Q: The target is a TraR/DksA family transcriptional regulator from Alphaproteobacteria.

Target sequence: MLDTGKLRQKFEARIAKLLESAKEIDAELREKPSPDFEENATEMEDDEVLEGLGNVALEEIGKLRIAIQRIDNGIYETCVECSEPISEARLAAVPHATKCMDCVKD

Starting nanobody, numbered sequentially: QVQLVESGGGLVQSGDSLRLSCTASGRPLRFFYMGWYRQAPGKRRELVADIDVGGETNYADSVKGRFTISRDNTKDTVYLQMNSLKPEDTAVYYCNAVHILSMTDYWGKGTQVTVSS

Predicted complex (target, then binder):
């Protein structure tokens, strides 16, 4: 049985690490801090950080966010295609998997 | 803030094809999970297809092999190619965008697709 609470923390830490490297790149590109405004200003800050990431990091963040959402909804171990369990071995090898081995072949 | 505008719906015959488009404005689409949902009268809104930031796709069983979702981040547009349409595909089709950091979602107003037998 997987400890999804520990996995969730591991996924959040990985996302934070990827974003931290983007902040270093973004700091070199930006000379002024973003002003603290309304919700739109927060959206601009998020997108500015994401602009500093390469495609591989963006894809990894996207997959990890989905994995966290699936943990929070209690469906992390459930194949999105057939609703059968995703094996612990598969999730150990591919932590962000959403399909079981039978469905991923298709 | 993101605005999503669907287009390409209409009235067609069984067996026909349609291509839906969804154009986003306000933020770069490349930072969003994109999806198409549909809702027929008296039924719940259901997922039709989605596509992640890296281009990985997922489809409802009822549309696999007939529908194809794709995205063009340079045009901030997501598409749904619908082939071999059936009367059961009749619904309002909605575009959905979910930001990869905030997980905030946005919805379009929908476009009607009607497939006559």
């Amino acid at each position: 049985m997987l400890d999804t609470g520990k996995l969730r923390q591991k996924f959040e830490a990985r996302i934070a690490k990827l974003l931290e490297s983007a902040k270093e790149i973004d700091a070199e590109l930006r000379e002024k801090p973003s002003p603290d405004f309304e919700e739109n200003a927060t959206e601009m800050e998020d997108d500015e950080v994401l602009e500093g990431l390469g495609n591989v990091a963006l894809e990894e963040i996207g997959k990890l966010r989905i994995a966290i959402q699936r943990i929070d909804n209690g469906i992390y171990e459930t194949c999105v295609e057939c609703s059968e369990p995703i094996s612990e071995a598969r999730l150990a090898a591919v932590p962000h998997a959403t399909k079981c081995m039978d469905c991923v072949k298709d | 803030q993101v605005q999503l505008v669907e287009s390409g719906g209409g009235l067609v015959q069984s067996g026909d094809s349609l291509r839906l488009s969804c154009t986003a404005s306000g933020r770069p689409l490349r930072f969003f999970y994109m999806g198409w949902y549909r809702q027929a009268p008296g039924k719940r809104r259901e997922l039709v297809a989605d596509i992640d930031v890296g281009g990985e796709t997922n489809y409802a069983d009822s549309v696999k092999g007939r529908f194809t979702i794709s995205r063009d981040n340079t045009k901030d547009t997501v598409y749904l190619q619908m082939n071999s349409l059936k009367p059961e595909d009749t619904a309002v089709y909605y575009c959905n965008a979910v930001h990869i950091l905030s997980m905030t979602d946005y919805w379009g107003k929908g476009t009607q697709v009607t497939v006559s037998s």

A: Every structure and binding outcome here is computed rather than measured.

Q: The first mutant changes the nanobody's leucine 29 to isoleucine and tyrosine 33 to asparagine in CDR1, and leucine 101 to alanine in CDR3. What happens?

A: Predicted affinity falls, and no reliable pose emerges. Leu29 has no steady contact, but Tyr33 rests on the target's Gly62 and Ile66, and Leu101 on its Leu19, Asp46 and Leu50. Smaller replacements probably sacrifice that packing. The starting design remains the running best.

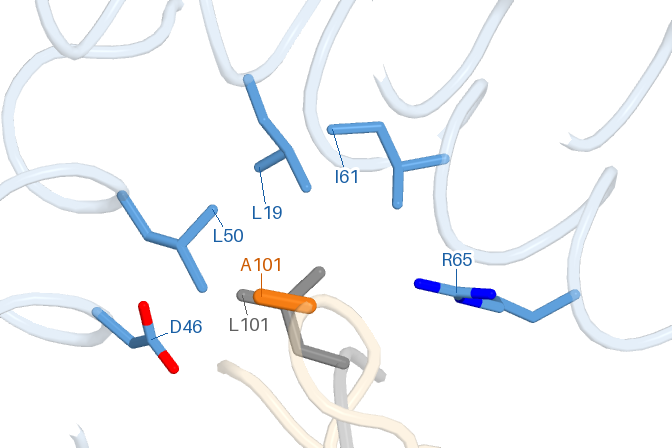
Leucine 101 to alanine near target Leu19, Asp46 and Leu50, with the old side chain gray, the new orange and target residues blue. In every panel, a dashed line is a polar contact in that particular model; the text counts only contacts that most of the models share.

Q: What about proline 28 to lysine in CDR1, with aspartate 52 to serine and glycine 54 to leucine in CDR2?

A: Predicted affinity rises, making this the running best. The old residues only graze the target. Now Lys28 forms a salt bridge with its Glu51, replacing one from the binder's Arg30. Ser52 hydrogen-bonds to target Glu59, and Leu54 lies against Asn55, Val56 and Glu59. Added positive charge and fuller packing plausibly suit this acidic surface, though no edit is isolated.

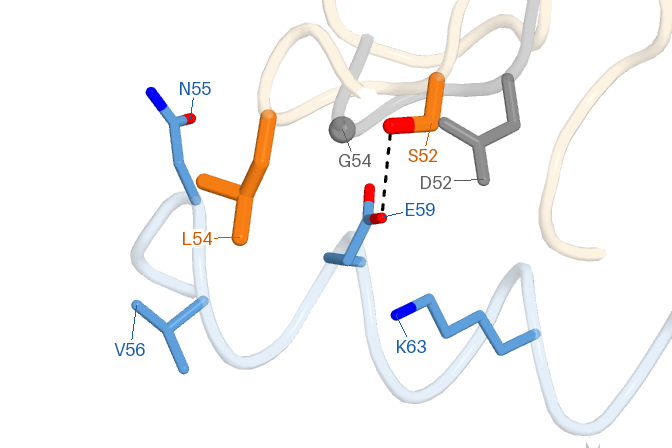
Glycine 54 to leucine and aspartate 52 to serine, beside target Asn55, Val56, Glu59 and Lys63.

Q: And methionine 103 to leucine with threonine 104 to arginine, in CDR3?

A: Predicted affinity rises again, and both edits join the running best. Leu103 keeps methionine's contacts with the target's Arg65 and Ile66 and adds Gln69. Arg104 just brushes target Glu43, where threonine makes no steady contact. Broader packing or charge attraction could be responsible.

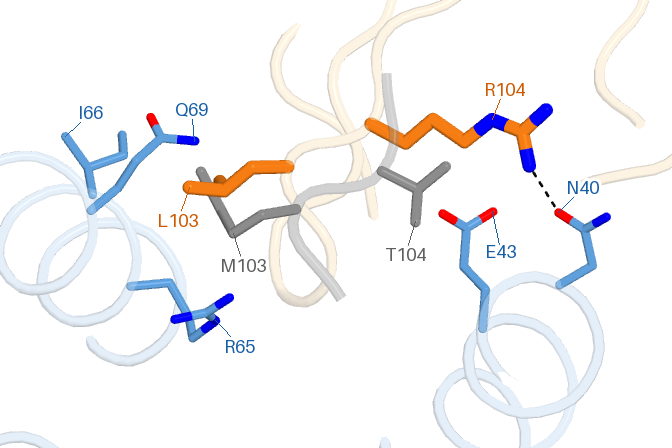
Methionine 103 to leucine and threonine 104 to arginine, with target Glu43, Arg65, Ile66 and Gln69.

Q: How about tyrosine 33 to isoleucine, plus isoleucine 100 to lysine and serine 102 to asparagine in CDR3?

A: Predicted affinity falls sharply, leaving no dependable pose. In the running best, Ile100 nestles against the target's Leu50 and Leu58, a greasy patch likely to resist a charge. Tyr33's ring packing and Ser102's hydrogen bond to target Glu43 are also at stake.

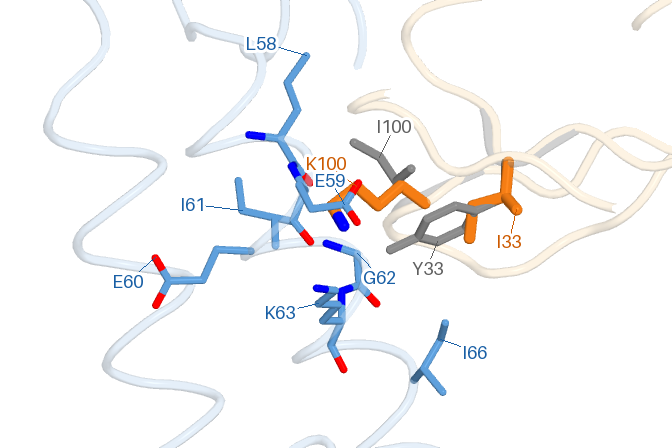
Isoleucine 100 to lysine and tyrosine 33 to isoleucine, overlaid on the earlier pose near target Leu58, Gly62 and Ile66.

Q: What follows from phenylalanine 31 to proline in CDR1 and valine 53 to isoleucine in CDR2?

A: A large fall in predicted affinity. Phe31 spreads across the target's Asp47, Leu50, Glu51 and Leu58, whereas proline only skims Asp47 and Leu50. Ile53 keeps valine's packing against target Leu58 but loses that against Asn55 and Glu59. The Lys28 salt bridge also disappears. Losing the ring is a likely contributor.

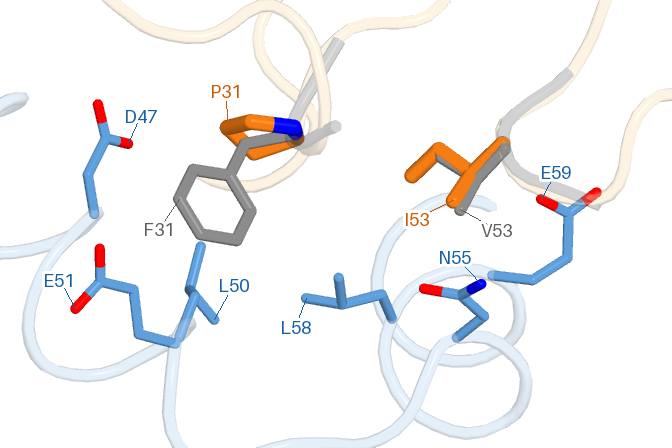
Valine 53 to isoleucine and phenylalanine 31 to proline, near target Asp47, Leu50, Leu58 and Glu59.

Q: Suppose CDR3 takes serine 102 to glycine and tyrosine 106 to leucine?

A: Predicted affinity falls steeply, and the placement becomes uncertain. Both original hydroxyls hydrogen-bond to the target's Glu43. Neither new side chain can, which may leave that carboxylate short of partners.

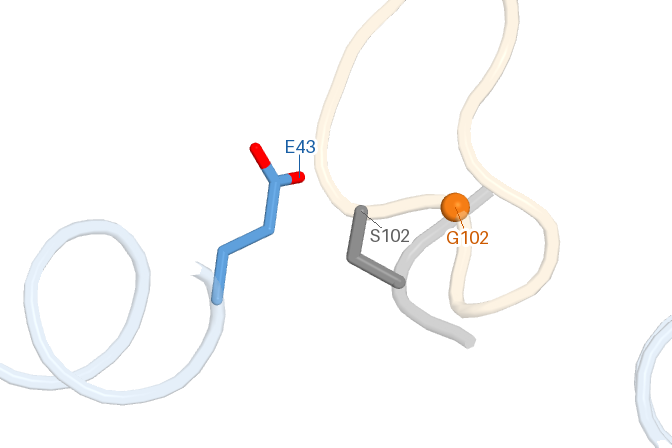
Serine 102 to glycine, overlaid on the earlier pose beside target Glu43.

Q: And arginine 30 to histidine in CDR1, serine 52 to asparagine and leucine 101 to tryptophan?

A: Predicted affinity falls a long way, with no trustworthy pose. Arg30 hydrogen-bonds to the target's Asn55 and Leu53 backbone, which shorter histidine may not reach. Asparagine could disturb Ser52's bond to target Glu59, and tryptophan may fit poorly in Leu101's place among target Asp46, Leu50, Ile61 and Arg65.

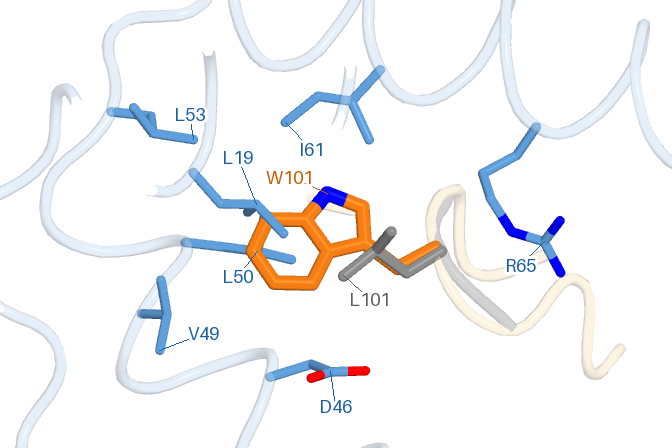
Leucine 101 to tryptophan, overlaid on the earlier pose among target Asp46, Leu50, Ile61 and Arg65.

Q: What do valine 53 to histidine and glutamate 56 to tyrosine do in CDR2?

A: Predicted affinity falls heavily, and no convincing complex forms. Val53 tucks against the target's Asn55, Leu58 and Glu59, where a polar ring may fit badly. Replacing Glu56 removes a like charge near target Glu59, but also a salt bridge with its Lys63.

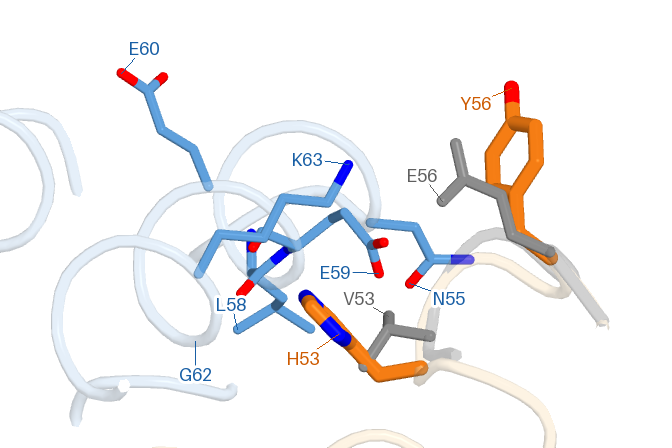
Valine 53 to histidine and glutamate 56 to tyrosine, overlaid on the earlier pose near target Leu58, Glu59 and Lys63.

Q: How does leucine 101 to methionine with tyrosine 106 to isoleucine fare?

A: Predicted affinity falls far below the running best, without a settled pose. Methionine stays hydrophobic but lacks leucine's branched shape, while isoleucine cannot reproduce Tyr106's hydrogen bond to the target's Glu43. Either might matter.

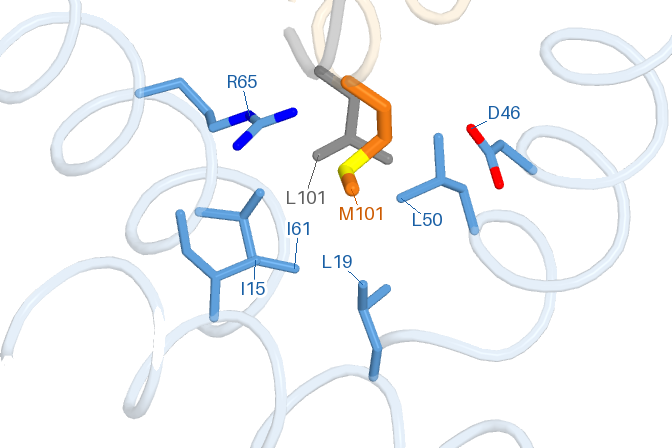
Leucine 101 to methionine, with target Asp46, Leu50, Ile61 and Arg65.

Q: What about tyrosine 33 to proline, with leucine 54 to glycine and leucine 103 to methionine, both reversions?

A: Predicted affinity falls. Pro33 loses steady contact with the target. Gly54 retains the backbone hydrogen bond to target Glu59 but sheds leucine's packing, and Met103 no longer reaches target Gln69. The thinner interface probably explains the decline.

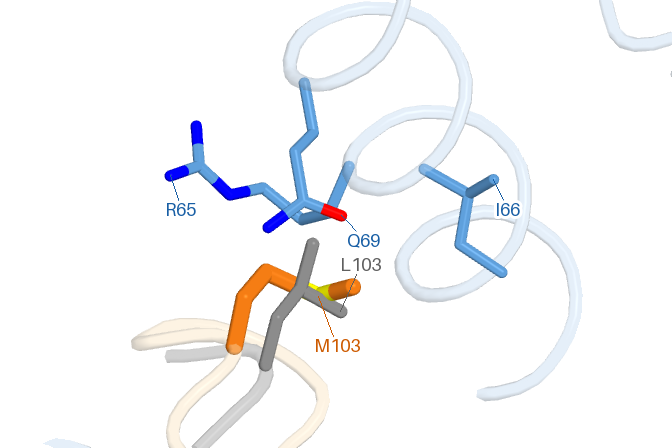
Leucine 103 to methionine, beside target Arg65, Ile66 and Gln69.

Q: And valine 53 to arginine with leucine 54 to phenylalanine?

A: The fall in predicted affinity is large, and the pose is unresolved. Both original residues sit against the target's Asn55 and Glu59 and bond to Glu59 through their backbones. Bulkier side chains may prevent that close approach, despite arginine's complementary charge.

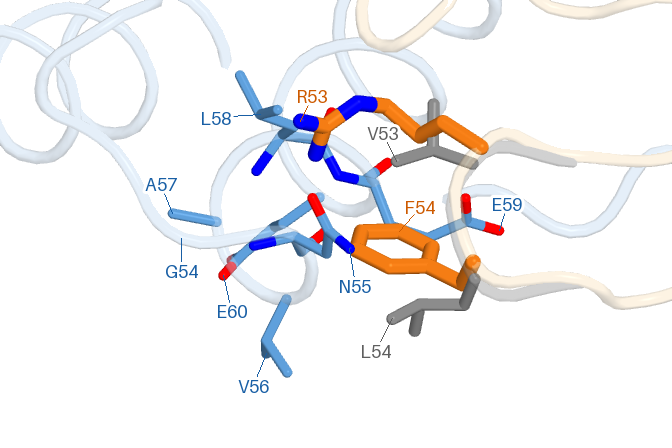
Leucine 54 to phenylalanine and valine 53 to arginine, overlaid on the earlier pose near target Asn55, Val56 and Glu59.

Q: What comes of arginine 27 to tyrosine in CDR1 and histidine 99 to tyrosine in CDR3?

A: Predicted affinity falls, and the pose shifts. Tyr27 trades arginine's salt bridges with the target's Glu43 and Asp47 for a hydrogen bond to Asp47. Tyr99 bonds to target Asp46 instead of Asp47. Both rings touch target Leu50, but the binder's Arg30 loses its hydrogen bonds. The new packing apparently fails to compensate.

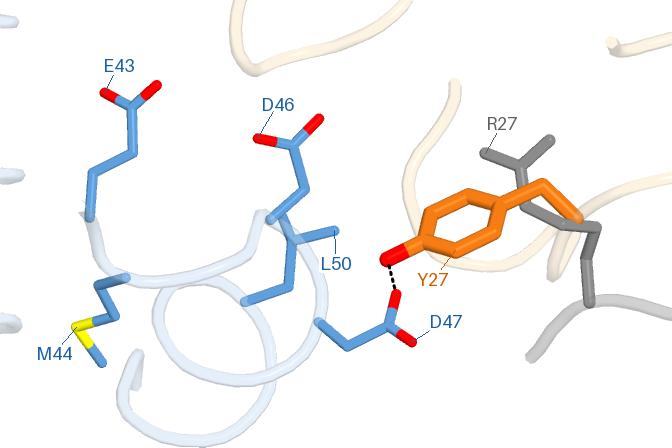
Arginine 27 to tyrosine, near target Glu43, Asp47 and Leu50.

Q: How about phenylalanine 31 to alanine with leucine 101 to methionine?

A: Predicted affinity falls markedly, with no credible placement. Alanine cannot cover the target's Leu50 and Leu58 as Phe31 does, echoing the proline mutant. Methionine at 101 again comes with another edit, so its own effect remains unknown.

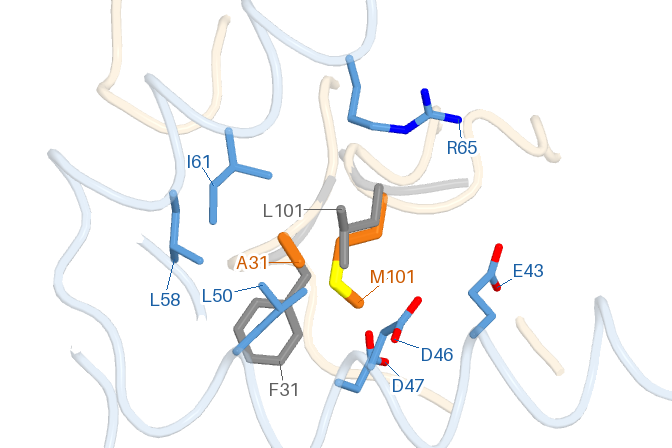
Leucine 101 to methionine and phenylalanine 31 to alanine, overlaid on the earlier pose near target Leu50, Leu58 and Ile61.

Q: And isoleucine 100 to glutamate with leucine 101 to asparagine?

A: Predicted affinity falls drastically, and no firm pose remains. Polar groups replace hydrophobic ones facing the target's Leu50, Leu58 and Ile61. Burying them is probably costly, especially a negative charge on this acidic surface.

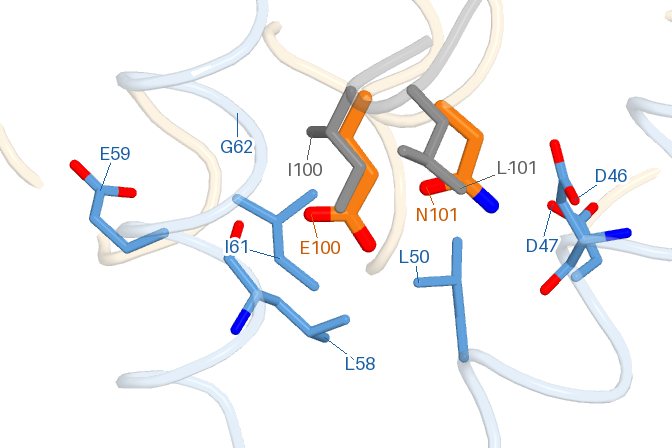
Leucine 101 to asparagine and isoleucine 100 to glutamate, overlaid on the earlier pose near target Asp46, Leu50 and Leu58.

Q: What happens with arginine 30 to glutamine, valine 53 to asparagine and isoleucine 100 to tyrosine?

A: There is a steep fall in predicted affinity, and the docking is uncertain. Each original residue touches the target's Leu58. Changing their length, polarity and bulk together plausibly spoils the fit around it.

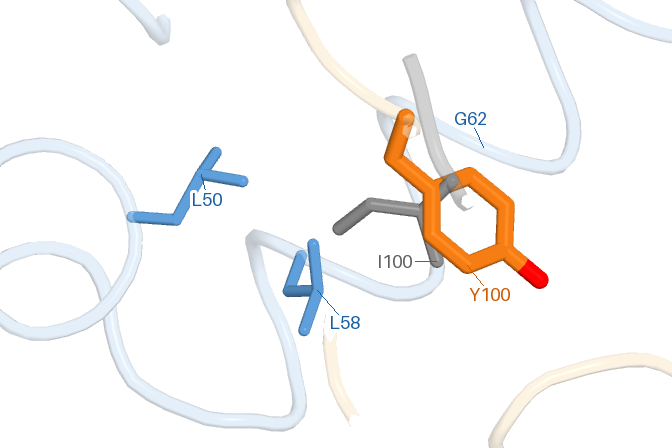
Isoleucine 100 to tyrosine, beside target Leu50, Leu58 and Gly62.

Q: And glycine 26 to asparagine with tyrosine 33 to phenylalanine, in CDR1?

A: Predicted affinity rises, so both edits are kept. Position 26 makes no steady contact either way. Phe33 still rests on the target's Gly62 and Ile66 but gives up tyrosine's hydrogen bond to the Lys63 backbone, while the binder's Ile100 gains contact with Gly62. The hydroxyl seems dispensable, though the contacts do not clearly explain the gain.

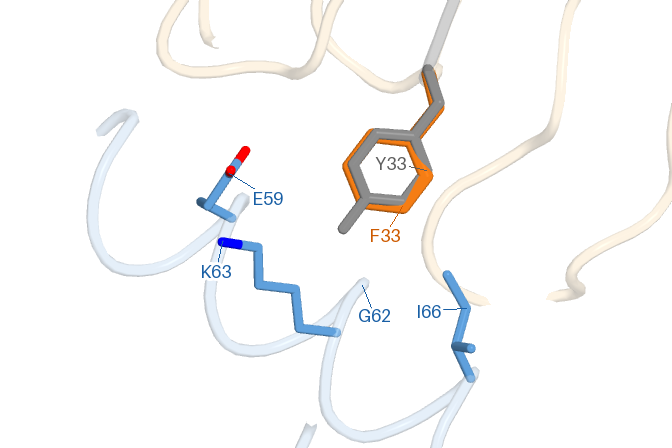
Tyrosine 33 to phenylalanine, near target Gly62, Lys63 and Ile66.

Q: Which design is best overall?

A: That last mutant, carrying Asn26, Lys28, Phe33, Ser52, Leu54, Leu103 and Arg104. Its predicted affinity is far above the start's, with moderate confidence in the modelled interface.

Final sequence: QVQLVESGGGLVQSGDSLRLSCTASNRKLRFFFMGWYRQAPGKRRELVADISVLGETNYADSVKGRFTISRDNTKDTVYLQMNSLKPEDTAVYYCNAVHILSLRDYWGKGTQVTVSS

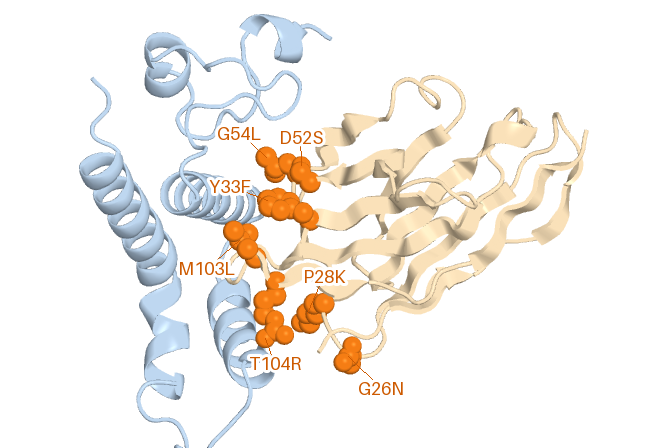
The final complex, with the target pale blue, the binder pale orange and changed side chains as orange spheres.

Q: What does this target want from a binder?

A: The predictions favor a hydrophobic center: Phe31, Val53 and Ile100 around the target's Leu58, with Phe31 and Ile100 also covering its Leu50. Beside these, they favor an aromatic ring at binder position 33 over target Gly62 and Ile66, and leucines at 54, 101 and 103.

Along the target's acidic surface, they favor positive charges and hydrogen-bond donors from the binder: Arg27 for Glu43 and Asp47, Lys28 for Glu51, His99 for Asp47, Ser52 for Glu59, and Ser102 and Tyr106 for Glu43. The binder's long Arg30 reaches target Asn55.

They disfavor shrinking the rings at 31 and 33, putting polar or bulky groups at 53, 100 and 101, and removing the target Glu43's partners. Since every mutant combines edits, these preferences for individual positions remain inferences.